Client: The target is a helix-turn-helix domain-containing protein from Paenibacillaceae.

Target sequence: MEKENDPGIITDSELLGLIEAAKKKDPTAMLKLIELYKEDIVRISNFIYMPTEDAISAITLEFLESILKAESSSGE

Starting minibinder: SISKKFKKLIKDMARNLAKKYGVDPDEVVKIVDKEIEYYEKEGGSYKSLLAIAIIIIVIILQLALKKNQ

Computed backbone of the complex, before any changes:
Amino acid sequence: MEKENDPGIITDSELLGLIEAAKKKDPTAMLKLIELYKEDIVRISNFIYMPTEDAISAITLEFLESILKAESSSGE
Amino acid sequence: SISKKFKKLIKDMARNLAKKYGVDPDEVVKIVDKEIEYYEKEGGSYKSLLAIAIIIIVIILQLALKKNQ
Repeated sequence: MEKENDPGIITDSELLGLIEAAKKKDPTAMLKLIELYKEDIVRISNFIYMPTEDAISAITLEFLESILKAESSSGE
Repeated sequence: SISKKFKKLIKDMARNLAKKYGVDPDEVVKIVDKEIEYYEKEGGSYKSLLAIAIIIIVIILQLALKKNQ
């Protein structure tokens, strides 16, 4: 199924690697995480009472922040 | 083992978001736990499980906007 391996399809191991890199503030990894969920973010943004572009930005930022804060804050 | 650790990640994200916006974290975690169980039974990937966090973010943001009224 190599033809379906585009930015929206990722193995579990690859996803964990992106999360690990994003926790180190790697901008490429952060952008890839956003790209993976861009369709979901845009689709779901329409359910919020705010302009779509503002909703997308808010969801994206909270998504990244939540990933960065998880595990490290629970470990401390 | 890996699945358990990833489930903890998603639940931690949901709990932290609920606390940040003044939503009952126990209620949010219960919903997330139920959704994780459903996706796990259907053979969900880590990508699908992490998408639950996006849904929780939207719910919490919508509740936060309503609170300003």

Consultant: All structures and binding effects here are computed predictions, not measurements.

Client: Round 1 makes F6D+I54V in the binder. What happens?

Consultant: It is predicted to bind worse. Binder F6, in helix 1, rests against target L15, L16 and I19, and I54, in helix 3, against target Y37, I41 and F63. The variant has no reliable pose. Placing a charge among hydrophobic residues and shortening I54 could both hurt.

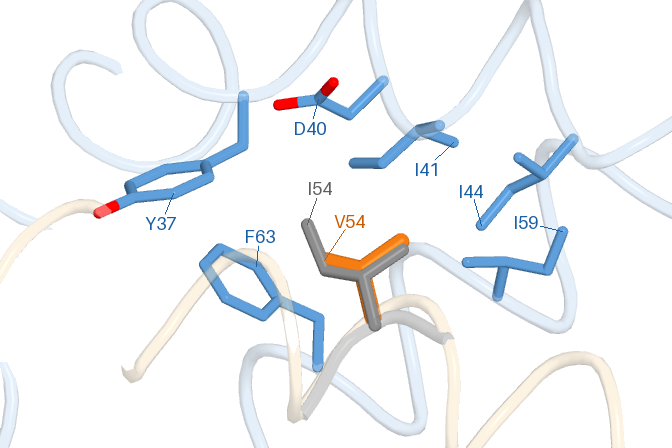
I54V near target Y37, I41 and F63, with the old side chain gray, the new one orange and target residues blue. Here and below, any dashes link polar atoms that lie close in one sampled model; the text follows the consensus of the predictions, so the two can differ.

Client: And L50I+I54V in round 2?

Consultant: This pair is predicted to weaken binding. Binder L50 nestles against target L15, Y37 and F63, sharing both aromatic rings with I54. The new contacts are uncertain, but altered branching and a lost carbon may loosen that fit.

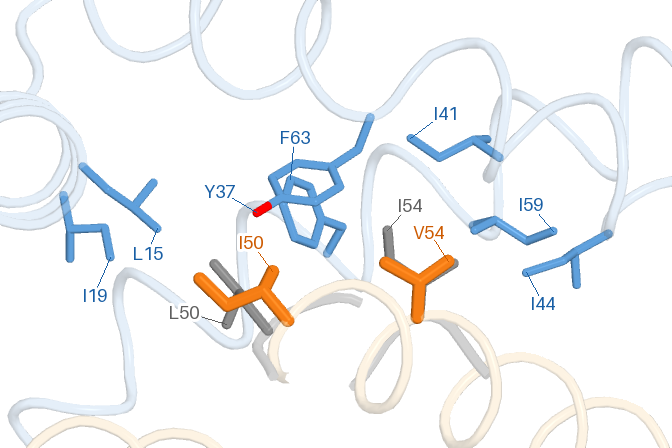
L50I+I54V with target L15, Y37, I41 and F63.

Client: What does M13F do in round 3?

Consultant: It gives a poorer predicted binder. Binder M13, in helix 1, lies against target S66 and I67. The variant cannot be placed reliably; perhaps a rigid ring fits badly where flexible methionine adapts.

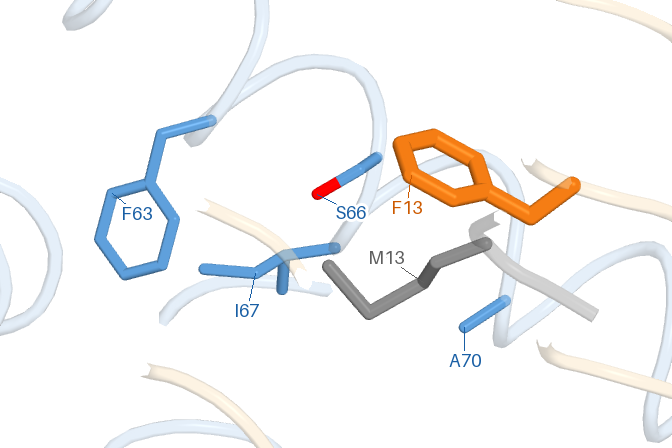
M13F beside target S66 and I67.

Client: Round 4 is N16D+L50I.

Consultant: It is predicted to bind far more weakly, with no dependable pose. Binder N16 only grazes target K69, whereas L50 sits in the hydrophobic center. Both pairs containing L50I lose ground, which casts suspicion on it without isolating it.

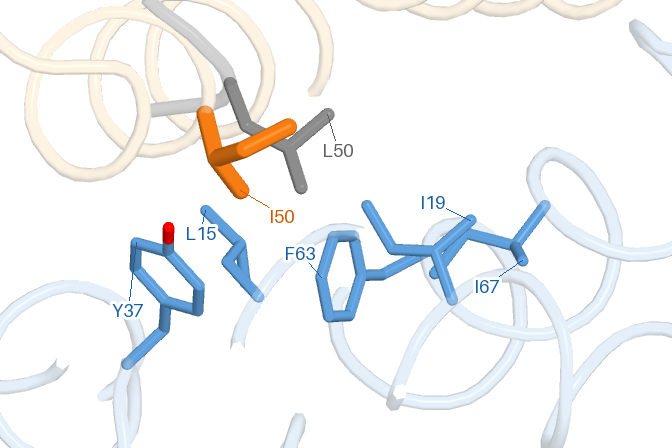
L50I among target L15, Y37 and F63.

Client: How about L9K+V58L in round 5?

Consultant: That is a much poorer predicted binder, and its placement is unresolved. Binder L9 meets target I19 and A70, while V58 meets target I44, I48 and I59. Lysine may bring charge into one nonpolar patch, and leucine may crowd the other.

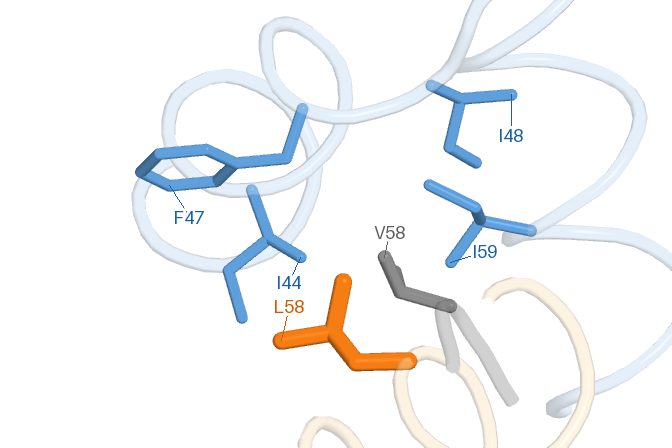
V58L laid onto the earlier design's pose, near target I44, I48 and I59.

Client: Round 6 tries Y46V+L61I.

Consultant: Predicted binding is about the same, so the parent sequence stays. Binder V46 still touches target D12 but lacks Y46's backbone hydrogen bond. Binder I61 keeps target I48 while losing A58 and I59. Elsewhere, binder Q62 and L65 release target F47 and M50, respectively, while binder K47 gains a hydrogen bond to the target L36 backbone, possibly compensating.

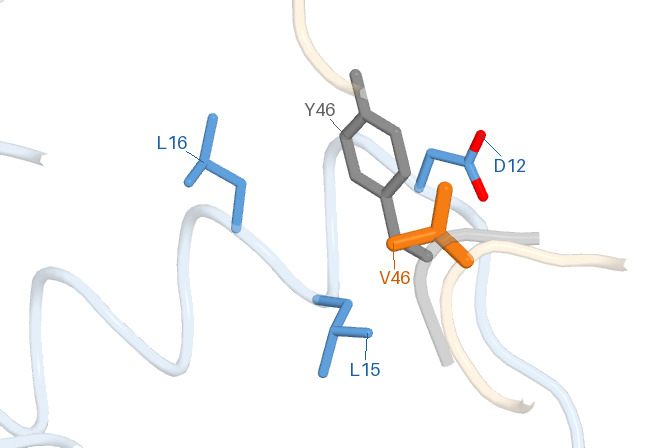
Y46V beside target D12, L15 and L16.

Client: What about N16D+S45N in round 7?

Consultant: It is predicted to bind more weakly. Binder N16 and loop residue S45 merely brush target K69 and D12, respectively, and the variant has no trustworthy pose. These contacts don't explain the loss.

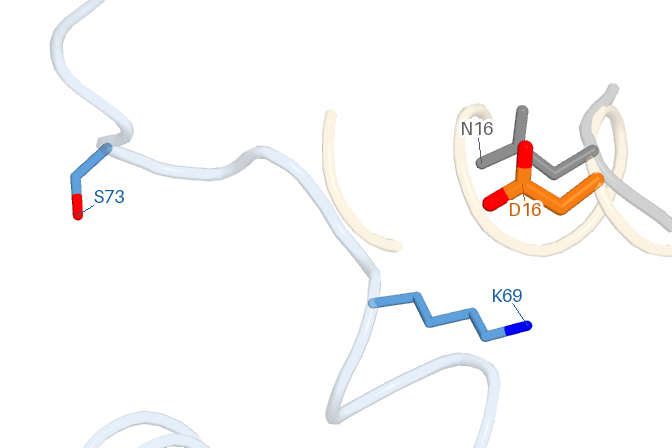
N16D near target K69 and S73.

Client: And K47Y in round 8?

Consultant: The substitution is predicted to weaken binding. Binder K47, early in helix 3, lies along target L36 and Y37, with a backbone hydrogen bond to Y37. Tyrosine's contacts are uncertain, but a slender, positive side chain may be better suited near target D40.

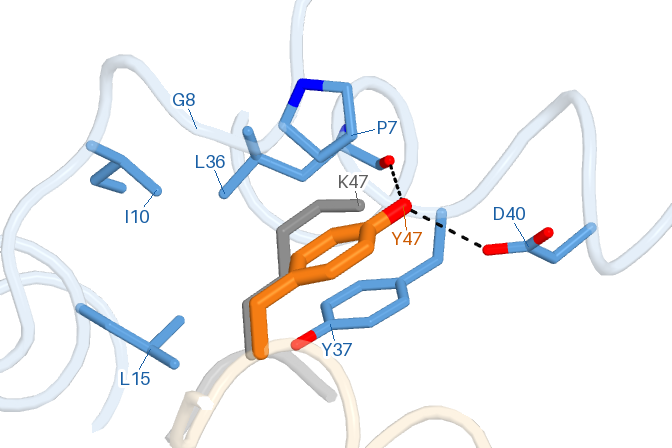
K47Y with target L36, Y37 and D40.

Client: Round 9 brings F6Y+D12L.

Consultant: It is predicted to bind far worse, without a settled pose. Binder F6 gains a hydroxyl that may suit target L15, L16 and I19 poorly. Binder D12, which touches target A70, also loses its charge, so either could be responsible.

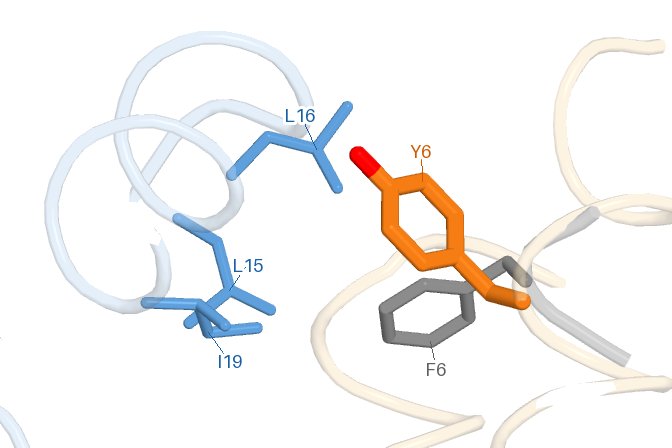
F6Y laid onto the earlier design's pose, near target L15, L16 and I19.

Client: What comes of G44A+K47R in round 10?

Consultant: It is predicted to bind far more tightly and becomes the parent sequence. Binder R47 keeps lysine's contacts with target Y37, reaches target I10, hydrogen-bonds to the L36 backbone and forms a salt bridge with D40. Arginine's broad, charged tip can serve several partners at once. Binder loop position 44 makes no lasting contact before or after, so arginine is the likelier cause, though it is not tested alone.

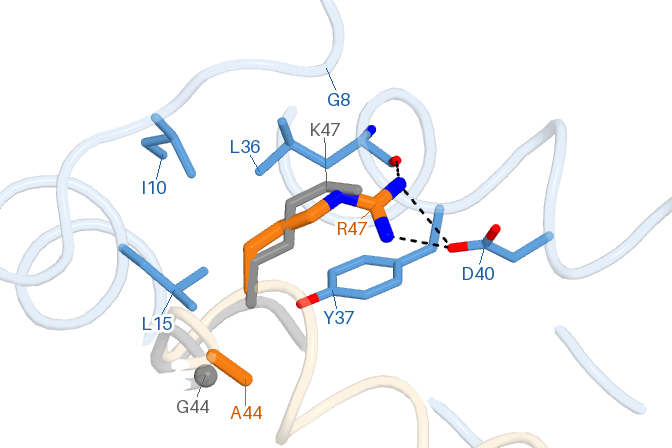
G44A+K47R with target I10, L36, Y37 and D40.

Client: Round 11 is M13G.

Consultant: This is a far poorer predicted binder than the new parent sequence, with no reliable placement. Glycine removes the side chain touching target S66 and I67 and may destabilize helix 1. Together with M13F, this suggests a need for both bulk and adaptability.

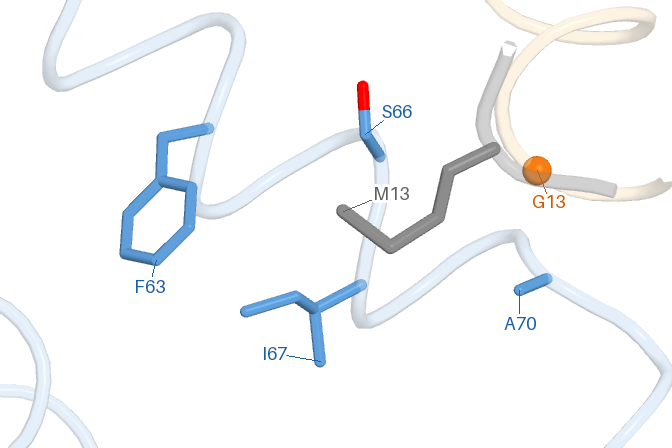
M13G laid onto the earlier design's pose, near target S66 and I67.

Client: And K20D+Q62M in round 12?

Consultant: The pair is predicted to weaken binding greatly. Binder K20 forms salt bridges with target E62 and E65, and binder Q62 now touches target Y49 and hydrogen-bonds to its backbone. The new pose is uncertain, but aspartate would probably repel those glutamates, and methionine cannot replace the amide's bond.

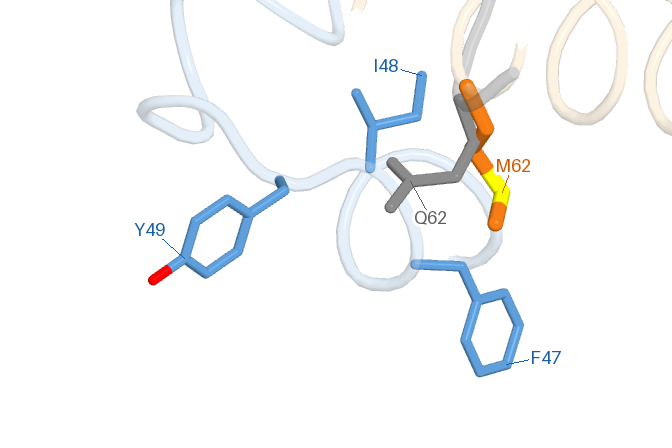
Q62M beside target F47, I48 and Y49.

Client: How does L17R fare in round 13?

Consultant: It is predicted to bind much worse. Binder L17, in helix 1, leans on target E62. Arginine might seem a natural partner for glutamate, yet no convincing pose emerges. Leucine's nonpolar packing may matter more than a possible charge pair.

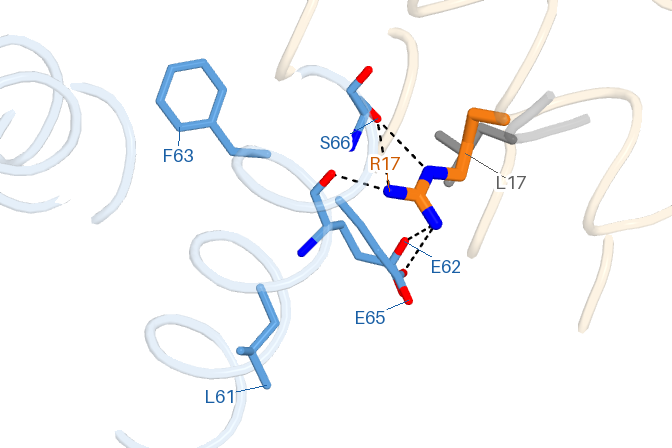
L17R near target E62, E65 and S66.

Client: Round 14 makes I57Q.

Consultant: That is predicted to bind far more weakly. Binder I57, midway along helix 3, fits against target I59, E62 and F63. Glutamine's contacts are unresolved, but burying a polar amide there is probably costly.

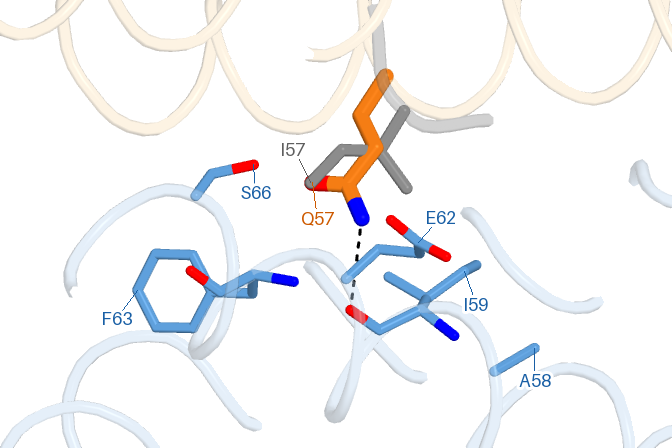
I57Q among target I59, E62 and F63.

Client: What about Q62I in round 15?

Consultant: It is a poorer predicted binder. Isoleucine touches target F47 instead of Y49 and gives up the hydrogen bond to the backbone. Binder M13 gains contact with target F63, apparently too little to compensate.

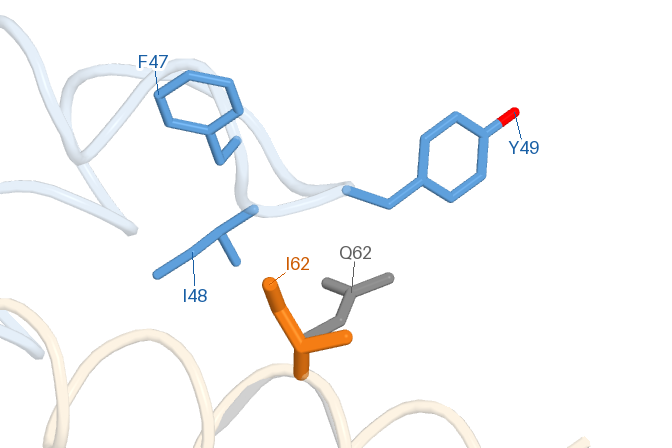
Q62I with target F47, I48 and Y49.

Client: And S45E+Y46F in round 16?

Consultant: It is predicted to bind far worse, with no clear pose. Binder Y46 touches target D12 and L16, and its backbone hydrogen bond to D12 should remain possible with phenylalanine. Binder S45 skims that same aspartate, so glutamate may be repelled, though the two effects cannot be separated.

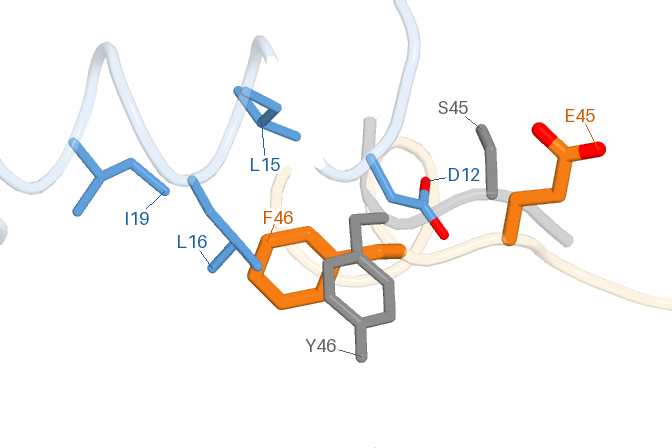
S45E+Y46F near target D12 and L16.

Client: Round 17 tries Q62W.

Consultant: Tryptophan is predicted to weaken binding sharply. It only grazes target I48, losing glutamine's hold on Y49, while binder Y46 loses target L16. The large ring seems a poor substitute for a slim amide.

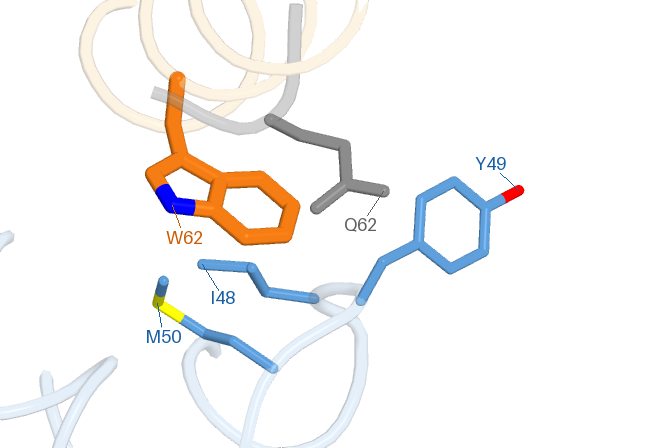
Q62W, with the old binder laid onto the new pose, near target I48, Y49 and M50.

Client: What does A53Y do in round 18?

Consultant: It is predicted to bind better and joins the parent sequence. Binder A53, in helix 3, has no persistent target contact, whereas tyrosine rests against target S66 and hydrogen-bonds to it. Its length and hydroxyl probably bridge a gap alanine cannot.

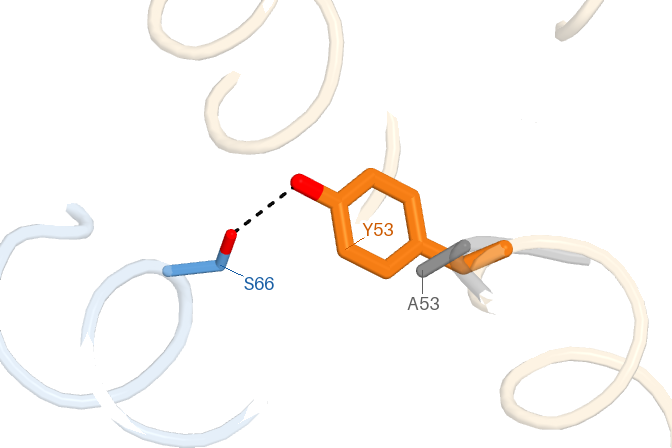
A53Y beside target S66.

Client: And A51F+Q62Y in round 19?

Consultant: The pair is predicted to bind more weakly. Binder A51 touches target Y37, and phenylalanine adds D40 and I44. However, binder Y62 trades glutamine's target I48 contact and Y49 hydrogen bond for simple contact with Y49. Binder L9, I54 and I55 also lose target I19, I41 and I44, respectively, so the added bulk may disturb the wider fit.

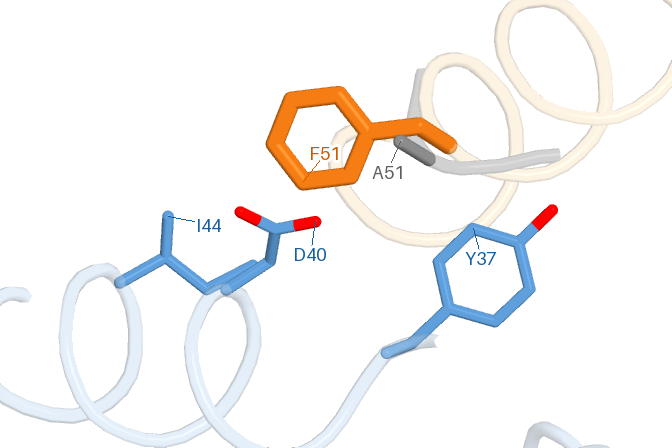
A51F with target Y37, D40 and I44.

Client: Which design is best overall?

Consultant: The one carrying G44A+K47R+A53Y, which has a confidently modelled interface and is predicted to bind far better than the start.

Final sequence: SISKKFKKLIKDMARNLAKKYGVDPDEVVKIVDKEIEYYEKEGASYRSLLAIYIIIIVIILQLALKKNQ

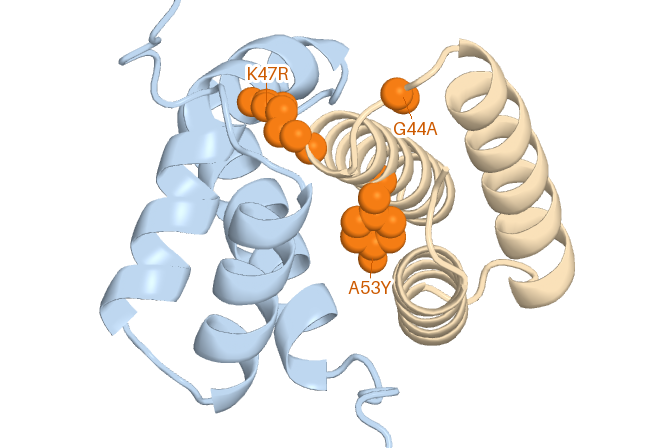
The final complex, with the target pale blue, the binder pale orange and side chains differing from the start as orange spheres.

Client: So what does this target want from a binder?

Consultant: The predictions favor a hydrophobic face on helix 3, with binder L50, I54, I57 and V58 covering target Y37, I44, I59 and F63. Helix 1 supports it with nonpolar F6, L9 and L17 and flexible M13.

Around that core, they favor polar groups with specific partners: arginine at binder 47 for target D40 and nearby backbone, lysine at 20 for target E62 and E65, tyrosine at 53 for target S66, and glutamine at 62 for the target Y49 backbone.

They argue against polar or charged residues at binder 17 and 57, glycine or phenylalanine at 13, tyrosine at 47, and hydrophobic or aromatic replacements at 62. With less certainty, since these substitutions come in pairs, they also disfavor reshaping the hydrophobic core or placing acidic side chains beside target D12, E62 and E65.